The starting design is an antibody Fv directed at a DUF4288 domain-containing protein from Solitalea. Residues are numbered sequentially along each chain, and binder residues are marked heavy or light.

Target: MEWFIAKLVYQIQSGEGNHQPQFDEQLRLIQAADFSAALSKAKEVGLDQQTTFLNVKKELVNWRFIDVVALDKIQSVSDKSEVYSQIVETDSATEYLDDLRIRARKVRRQLIQLEHYI

Starting design: VH: QVQLQQSGAELVRAGSSVKMSCKASGYTSTDDLMNWVKQRPGQGLEWIGYIILEADTKSYNEKFKGKTTLTVDRSSSTAYMQLRSLTSEDAAVYFCARGPINGKSSSPGLLESWGQGTTLTVSS VL: DIQMTQTTSSLSASLGDRVTISCRASQDLSYWLNWYQQKPDGTVKLLIYYIERLESGVPSRFSGSGSGTDYSLTISNLEHEDIATYFCQQNDFVKFTFGGGTKLEIK

Predicted complex (target, then binder):
């Protein structure tokens, strides 16, 4: 049995979808004998975790499984090990870097908040 | 097991209205979606709309918005569909079909359980 | 709206045959493709959901496959009880459409 990491994507729609499109990208650990079995298992998890419920406004909220968009074998679990990697090409390096800086600042803000809370 | 029992066959004059029922029995989720489906003789299936039994929230296929009204009586676990201004195009078999919210049927429009159908005949 | 096309409206086969019923969508579907069976007496039941998952109680001789715009229902070892009309269906978030159906008869 081997370990894999899978990226599952869901689309989230509330009511009639009159809102900005929302997506949830999840990373999940999958144990399977090989790549084919891991892909099958990841798809099953994706479909099984679809959720539909009513919000407080009595509108349907649906987390609709789109697909498994990445699947990699985990070679080892040790300090500093790579478990997931994605090469991204974009139309604008400046816009991409600006977004990354926003996300990086969010991580640093979490640290500051935890230090104040303790 | 959930069972859906639909009301009996109807013969109704053109221009009038009809209201048919679909009663759920057995174990039922309070969050079920009750869908309605039309089938004209020798034709395929056409989705009409759904109603959420607990919340009275509705969604209609645009083609049917002016034709149909979906309602529910929660105390009897009965869903109703009213068709108005009947024409020969409305003569069909109408099915109710249930898709629960949450659990193994987590997507709207997945029709897990079906009623037996109600035949509507429209006379001139 | 997503159009679902079953170009074969009627199909005849012999007992024990392998039968494949086709369904095409007007645009790519991810997993949102289901199959229903309507018996000659008019009763309808769910056979397969999310392309290839068998509903509880459905015989294993039924299978589903496909991707993109092209989908299939396969019945191996055809039995007399399999005489029915078969419908594919896509179920997007708010609108659901069916194929025109394929009537299966035994020679």
């Amino acid at each position: 049995m081997e370990w894999f990491i899978a990226k599952l994507v869901y689309q989230i729609q509330s009511g009639e979808g009159n809102h900005q499109p929302q997506f949830d990208e999840q990373l999940r650990l999958i144990q399977a004998a090989d790549f084919s079995a891991a892909l099958s298992k990841a798809k099953e998890v994706g479909l099984d975790q679809q959720t539909t419920f009513l919000n407080v406004k009595k509108e349907l909220v649906n987390w609709r499984f789109i697909d498994v968009v990445a699947l990699d074998k985990i070679q080892s679990v040790s300090d500093k090990s790579e478990v997931y990697s994605q090469i991204v090409e974009t139309d604008s390096a400046t816009e991409y870097l600006d977004d990354l800086r926003i996300r990086a600042r969010k991580v640093r803000r979490q640290l500051i908040q935890l230090e104040h809370y303790i | 097991q959930v069972q859906l029992q639909q009301s009996g066959a109807e013969l109704v004059r053109a221009g009038s209205s009809v209201k048919m029922s679909c009663k759920a029995s057995g174990y039922t989720s309070t969050d079920d979606l009750m869908n309605w489906v039309k089938q004209r003789p020798g034709q395929g299936l056409e989705w009409i709309g759904y109603i959420i039994l607990e919340a009275d929230t509705k969604s209609y296929n645009e083609k049917f918005k002016g034709k149909t009204t979906l309602t529910v009586d929660r105390s009897s676990s009965t869903a109703y569909m009213q068709l108005r201004s009947l024409t020969s195009e409305d003569a069909a078999v109408y099915f109710c079909a249930r898709g629960p919210i949450n659990g193994k049927s987590s997507s709207p429009g997945l029709l897990e359980s079906w009623g037996q159908g109600t035949t509507l005949t429209v006379s001139s | 709206d997503i159009q679902m096309t079953q170009t074969t409206s009627s199909l005849s086969a012999s007992l024990g045959d392998r039968v494949t019923i086709s369904c095409r969508a007007s645009q790519d579907l991810s997993y949102w493709l289901n199959w229903y069976q309507q018996k000659p007496d008019g009763t309808v039941k769910l056979l397969i959901y999310y392309i290839e998952r068998l509903e509880s109680g459905v015989p294993s001789r039924f299978s589903g496959s496909g991707s993109g715009t092209d989908y299939s229902l396969t019945i191996s070892n055809l039995e007399h009880e399999d005489i029915a009309t078969y419908f594919c269906q896509q179920n997007d978030f708010v609108k659901f459409t069916f194929g025109g159906g394929t009537k299966l008869e035994i020679k």

The heavy chain lies against the target's strands at T52, L54, K58 and L60. The light chain covers strand residues Q13, N62 and R64 through D67, and reaches a helix bearing E44, L47 and D48. All structures and binding outcomes described here come from computation, and none has been measured.

The first design combines light Y31F and light R53I. Light Y31 packs against the target's L47, F65, I66 and D67 and hydrogen-bonds to D67, while light R53 rests on L47, bonds to the E44 backbone and forms a salt bridge with D48. Predicted affinity falls sharply, and the complex can no longer be modelled reliably. Losing both a hydroxyl and a positive charge may leave the acidic residues without partners, though the two effects cannot be separated.

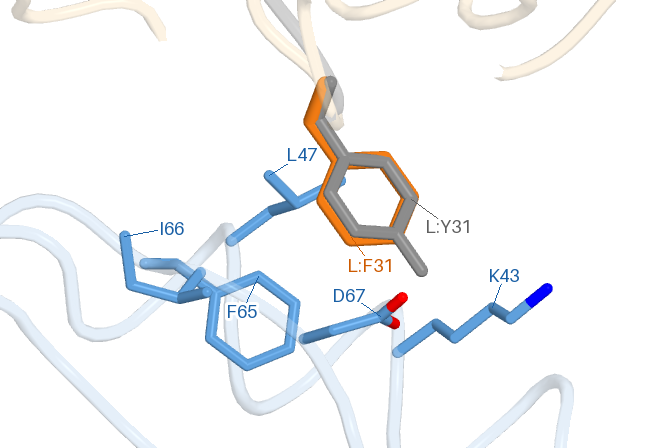
Light Y31F, laid onto the earlier pose near L47, F65, I66 and D67, with the old side chain gray, the new one orange and target residues blue. Here and below, any dashes link polar atoms that lie close in one sampled model; the discussion ignores those that don't recur across predictions.

Light Y31S, made alone in the starting design, replaces that same tyrosine with a small hydroxyl-bearing residue. It is predicted to diminish binding. Serine hydrogen-bonds to Q50 but gives up the packing and the bond to D67, suggesting that a hydroxyl is little use here without a ring to fill the space and position it.

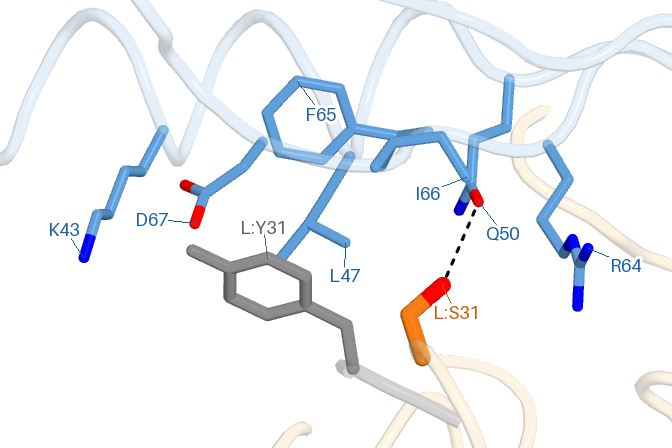
Light Y31S with target L47, Q50, F65, I66 and D67.

Heavy Y50F comes with light F93H. The heavy tyrosine lies on L60, and the light phenylalanine on Q13 and N62. The pair is computed to be unfavorable. Heavy F50 only grazes L60, and light H93 leaves its predecessor's partners for a faint contact with R64. Looser packing at either site could be responsible.

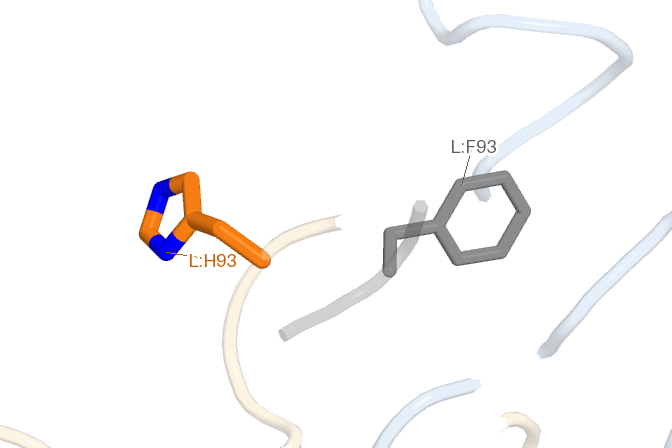
Light F93H, with the old binder laid onto the new pose and no target residue close enough to draw.

The next design carries heavy I101L and light R53N. The isoleucine sits against T52 and L60, and the arginine against the helix. This design underperforms badly in silico and yields no trustworthy pose. Both designs that have lost their pose lack light R53, which points toward its charge and reach, although the altered branching at heavy 101 may also matter.

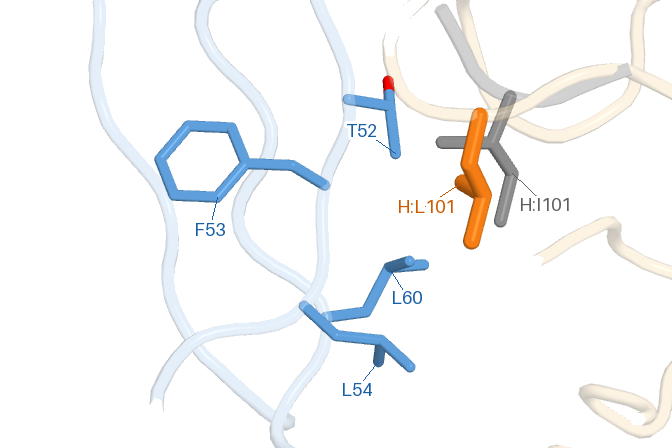
Heavy I101L with target T52, F53, L54 and L60.

Heavy L33V shortens a leucine that touches L60, while light F93W enlarges the ring on Q13 and N62. Predicted affinity is essentially unchanged, and neither mutation is kept. Valine still meets L60. Tryptophan spreads onto S14, L60 and V61 and bonds to the G15 backbone, but the broader footprint brings no net benefit in this pairing.

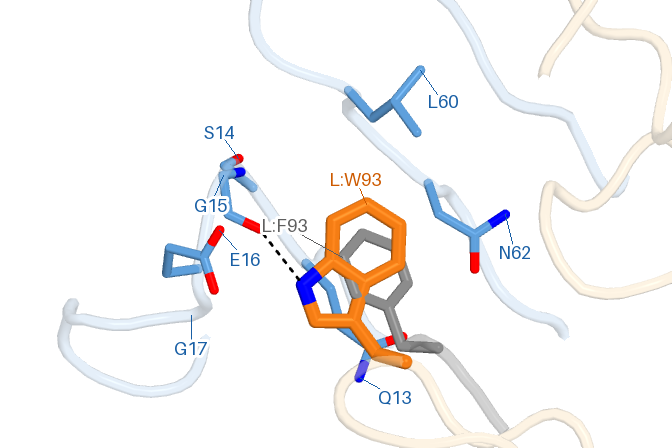
Light F93W with target Q13, S14, G15, L60 and N62.

Heavy L33I revisits the L60 contact, together with light V94I at a valine that just brushes G15. The design performs about as well as the start in silico and is set aside. Heavy I33 holds L60, and light I94 reaches E16. Swapping similar aliphatic groups probably changes little, and a hydrocarbon offers nothing to the glutamate's charge.

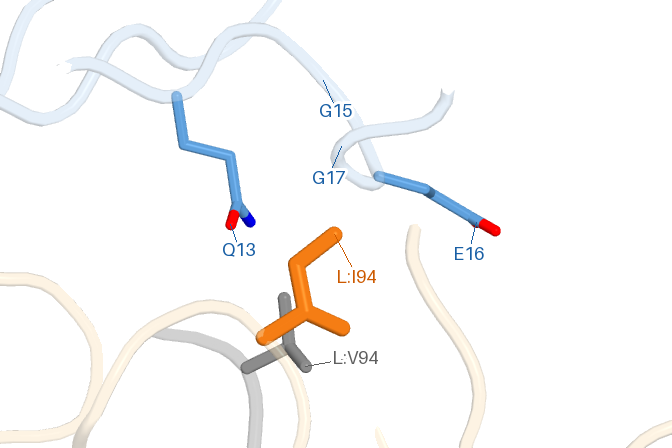
Light V94I with target Q13, G15, E16 and G17.

Heavy D31S alters an aspartate at the fringe of L54, and light Y31L replaces the tyrosine bonded to D67. Together they are expected to reduce affinity. The serine makes no lasting contact, and the leucine keeps only F65; heavy Y50 also slips off L60. As with light Y31S, loss of the tyrosine's broad packing and hydrogen bond is a likely cause.

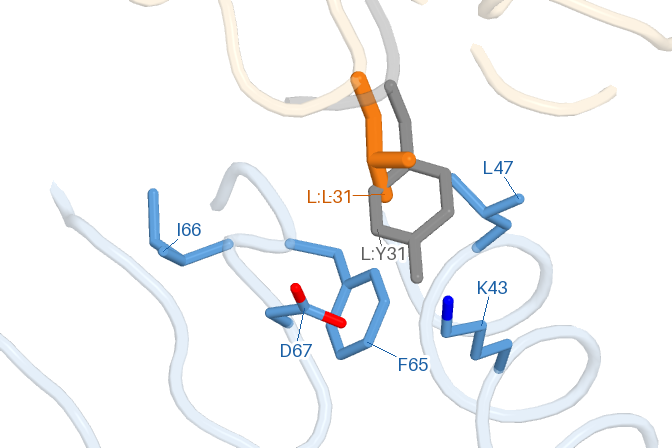
Light Y31L with target L47, F65, I66 and D67.

Heavy T57V and heavy S106F change two small polar residues. The threonine hydrogen-bonds to the K58 backbone, and the serine uses its own backbone to bond to T52. Predicted affinity falls. Valine, lacking a hydroxyl, hardly meets K58, while phenylalanine keeps the backbone bond without adding packing. Light R53 also loses its hold on E44 and L47, so the cost may be spread across the interface.

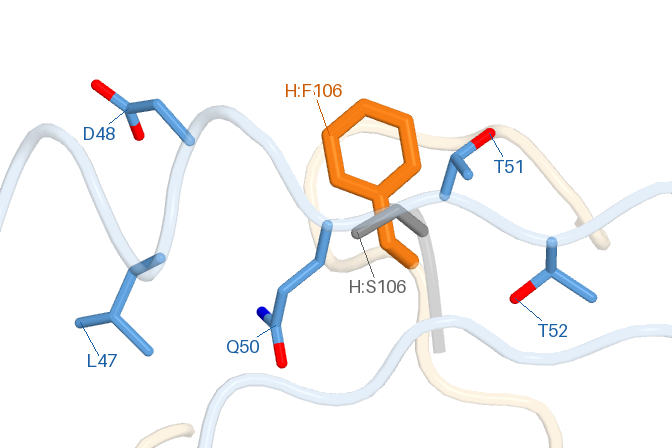
Heavy S106F with target L47, D48, Q50, T51 and T52.

Light R53H and light F93H put histidine in place of the arginine on the helix and the phenylalanine on Q13 and N62. The combination is predicted to diminish binding. Light H53 bonds to E44 but loses L47 and the D48 salt bridge, and light H93 again only skims R64. Shorter and mostly uncharged, histidine appears a poor substitute for arginine, though either mutation could contribute.

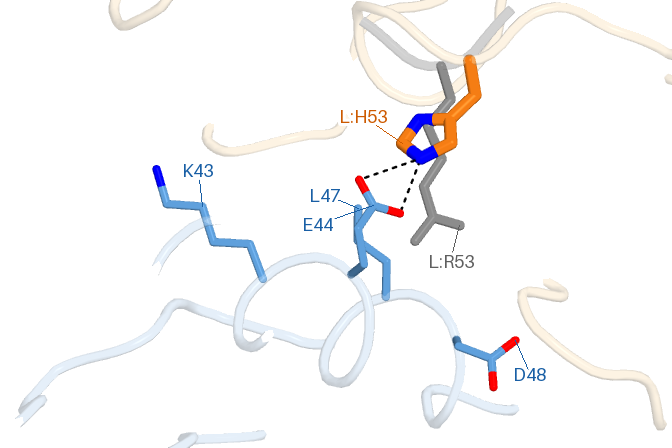
Light R53H with target K43, E44, L47 and D48.

Light F93L alone removes the aromatic ring from Q13 and N62. It is computed to be neutral and is not carried forward. Leucine retains Q13 and lets go of N62, which suggests that a sizeable nonpolar side chain suffices here.

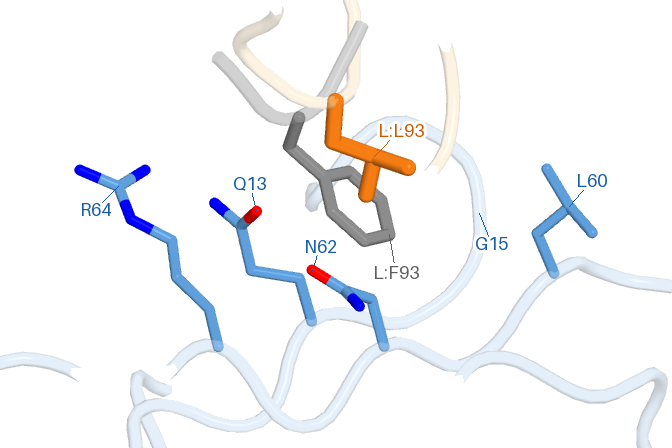
Light F93L with target Q13, G15, L60, N62 and R64.

Heavy I52V trims an isoleucine lying on L54 and L60, and light V94Y enlarges the valine near G15. The pair is predicted to boost binding, and both mutations enter the best design so far. Heavy V52 keeps only L54, while light Y94 packs against T52, L60 and N62 and hydrogen-bonds to T52. Light F93 also gains Q11 and R64. The tyrosine's reach across the strands is a plausible explanation, but it is not tested alone.

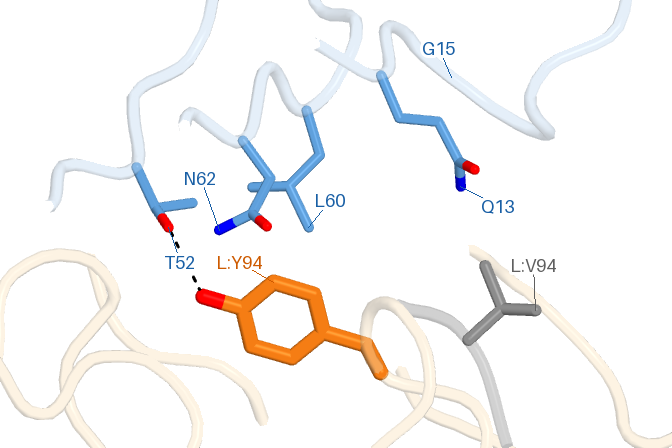
Light V94Y with target Q13, G15, T52, L60 and N62.

Heavy P108S and light S30F are added to this new background, in which the proline has only slight contact with T52 and the serine with I66. Predicted affinity rises, making this the best design so far. Heavy S108 hydrogen-bonds to T52, and light F30 packs on I66. Nearby, heavy G103 and heavy S105 form backbone bonds with T52 and Q50, and heavy K104 bonds to Q49. Removing proline may let the loop settle, while the new ring covers a hydrophobic side chain; either could account for the gain.

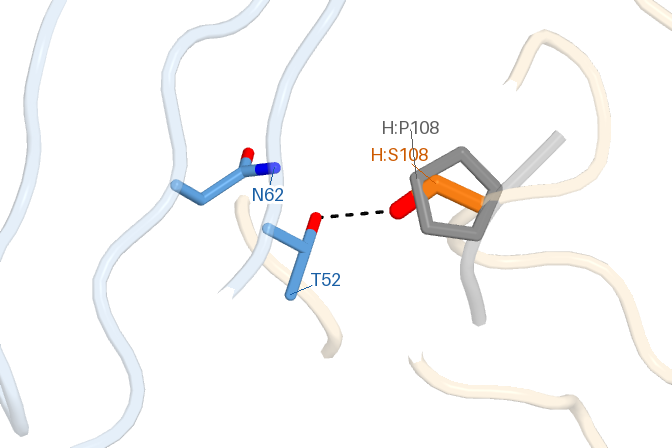
Heavy P108S with target T52 and N62.

Heavy S108R and light F30M then change the same two positions, replacing the serine bonded to T52 and the ring on I66. The design underperforms the best design so far in silico. Methionine still covers I66, but arginine turns to Q50, and the bonds from heavy G103, K104 and S105 disappear. A long side chain may disturb the loop's fit.

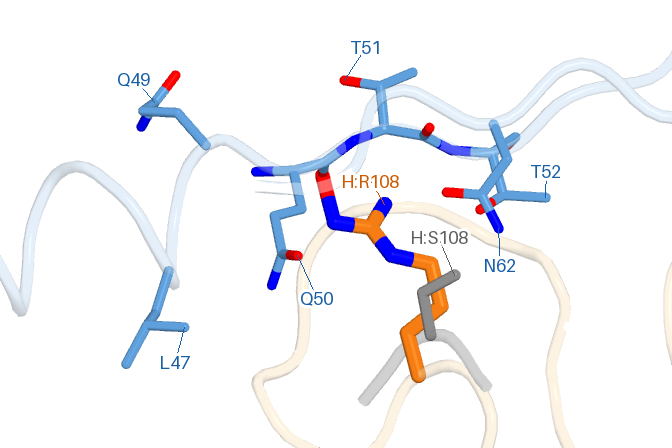
Heavy S108R with target Q49, Q50, T51 and T52.

Heavy L33Q makes the leucine on L60 polar, and light D92I replaces an aspartate that forms a salt bridge with R64. These mutations are computed to be unfavorable. Glutamine scarcely reaches L60, isoleucine holds R64 only through its backbone, and light Y94 loses its bond to T52. Both substitutions seem chemically mismatched, with an amide facing a leucine and a hydrocarbon facing a charge.

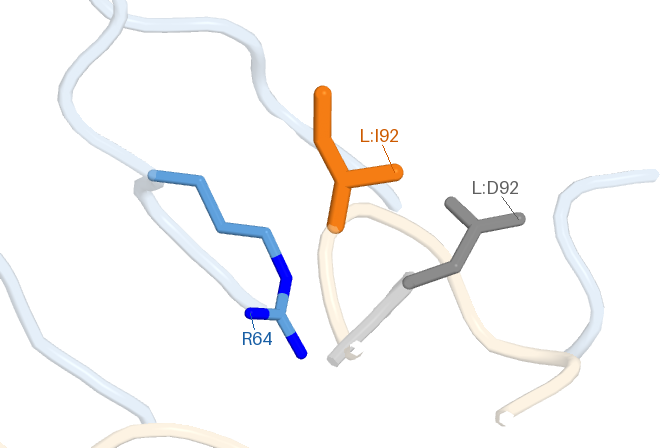
Light D92I with target R64.

Heavy L33W adds bulk against L60, while light F93V shrinks the residue now spanning Q11, Q13, N62 and R64. The pair is expected to reduce affinity. Tryptophan still touches L60, valine retains only Q13, and heavy-chain bonds to E16, Q49 and Q50 are lost. Crowding at one site or a gap at the other could explain the result.

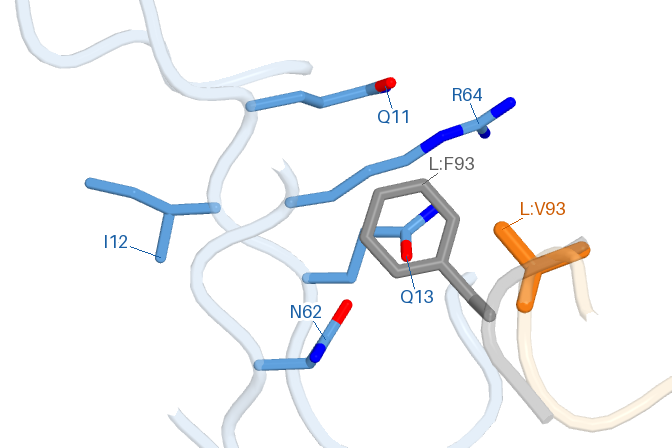
Light F93V with target Q11, Q13, N62 and R64.

Light W32Q replaces a tryptophan that packs on Q50 and R64 and bonds to the F65 backbone. This single mutation is expected to enhance affinity and is kept. Glutamine stays against R64 and hydrogen-bonds to Q50, so a flexible amide may suit these polar neighbors better than a bulky ring. The contacts do not fully explain the gain, since the bond to F65 and several polar contacts elsewhere vanish.

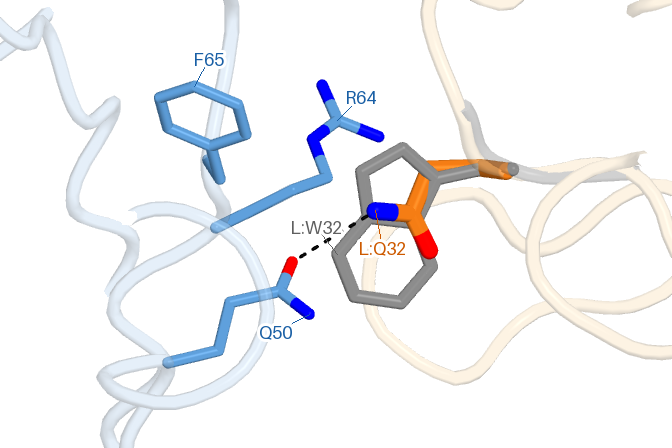
Light W32Q with target Q50, R64 and F65.

The best design overall carries heavy I52V and P108S with light S30F, W32Q and V94Y. It far outperforms the start in silico, and its interface is modelled with confidence.

Final design: VH: QVQLQQSGAELVRAGSSVKMSCKASGYTSTDDLMNWVKQRPGQGLEWIGYIVLEADTKSYNEKFKGKTTLTVDRSSSTAYMQLRSLTSEDAAVYFCARGPINGKSSSSGLLESWGQGTTLTVSS VL: DIQMTQTTSSLSASLGDRVTISCRASQDLFYQLNWYQQKPDGTVKLLIYYIERLESGVPSRFSGSGSGTDYSLTISNLEHEDIATYFCQQNDFYKFTFGGGTKLEIK

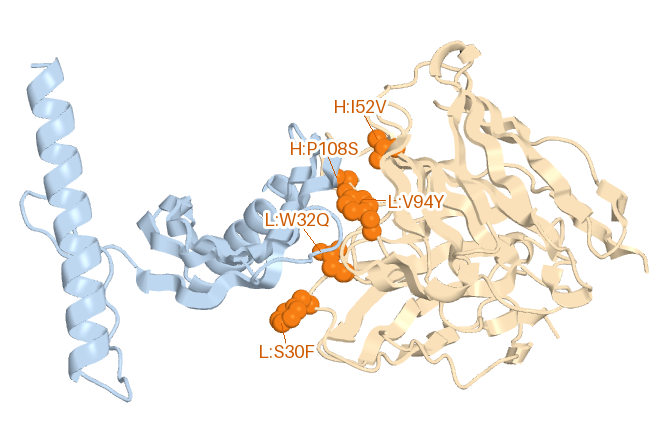
The final complex, with the target pale blue, the binder pale orange and side chains that differ from the start shown as orange spheres.

The predictions favor a binder that covers this target's exposed hydrophobic residues while pairing with the polar groups around them. The patch at L47, F65, I66 and D67 is best served by tyrosine at light 31, with phenylalanine at light 30 alongside I66. Charges find partners in light R53 for D48, light D92 for R64 and light K95 for E16. Between Q50 and R64, glutamine is preferred to tryptophan at light 32.

Across the strands, the favored arrangement has tyrosine at light 94 reaching T52, L60 and N62, and a sizeable nonpolar residue at light 93. Heavy L33, Y50 and I101 surround L60, heavy V52 covers L54, and the hydroxyl of heavy T57 meets the K58 backbone. Serine at heavy 108 belongs to the favored combination, although it is not among the final model's main contacts.

The predictions argue against replacing light Y31 or R53, removing the charge at light 92, or putting histidine or valine at light 93. They also disfavor designs with glutamine or tryptophan at heavy 33 or arginine at heavy 108. Of these warnings, only the one for light Y31 rests on an isolated mutation; the others are inferred from pairs.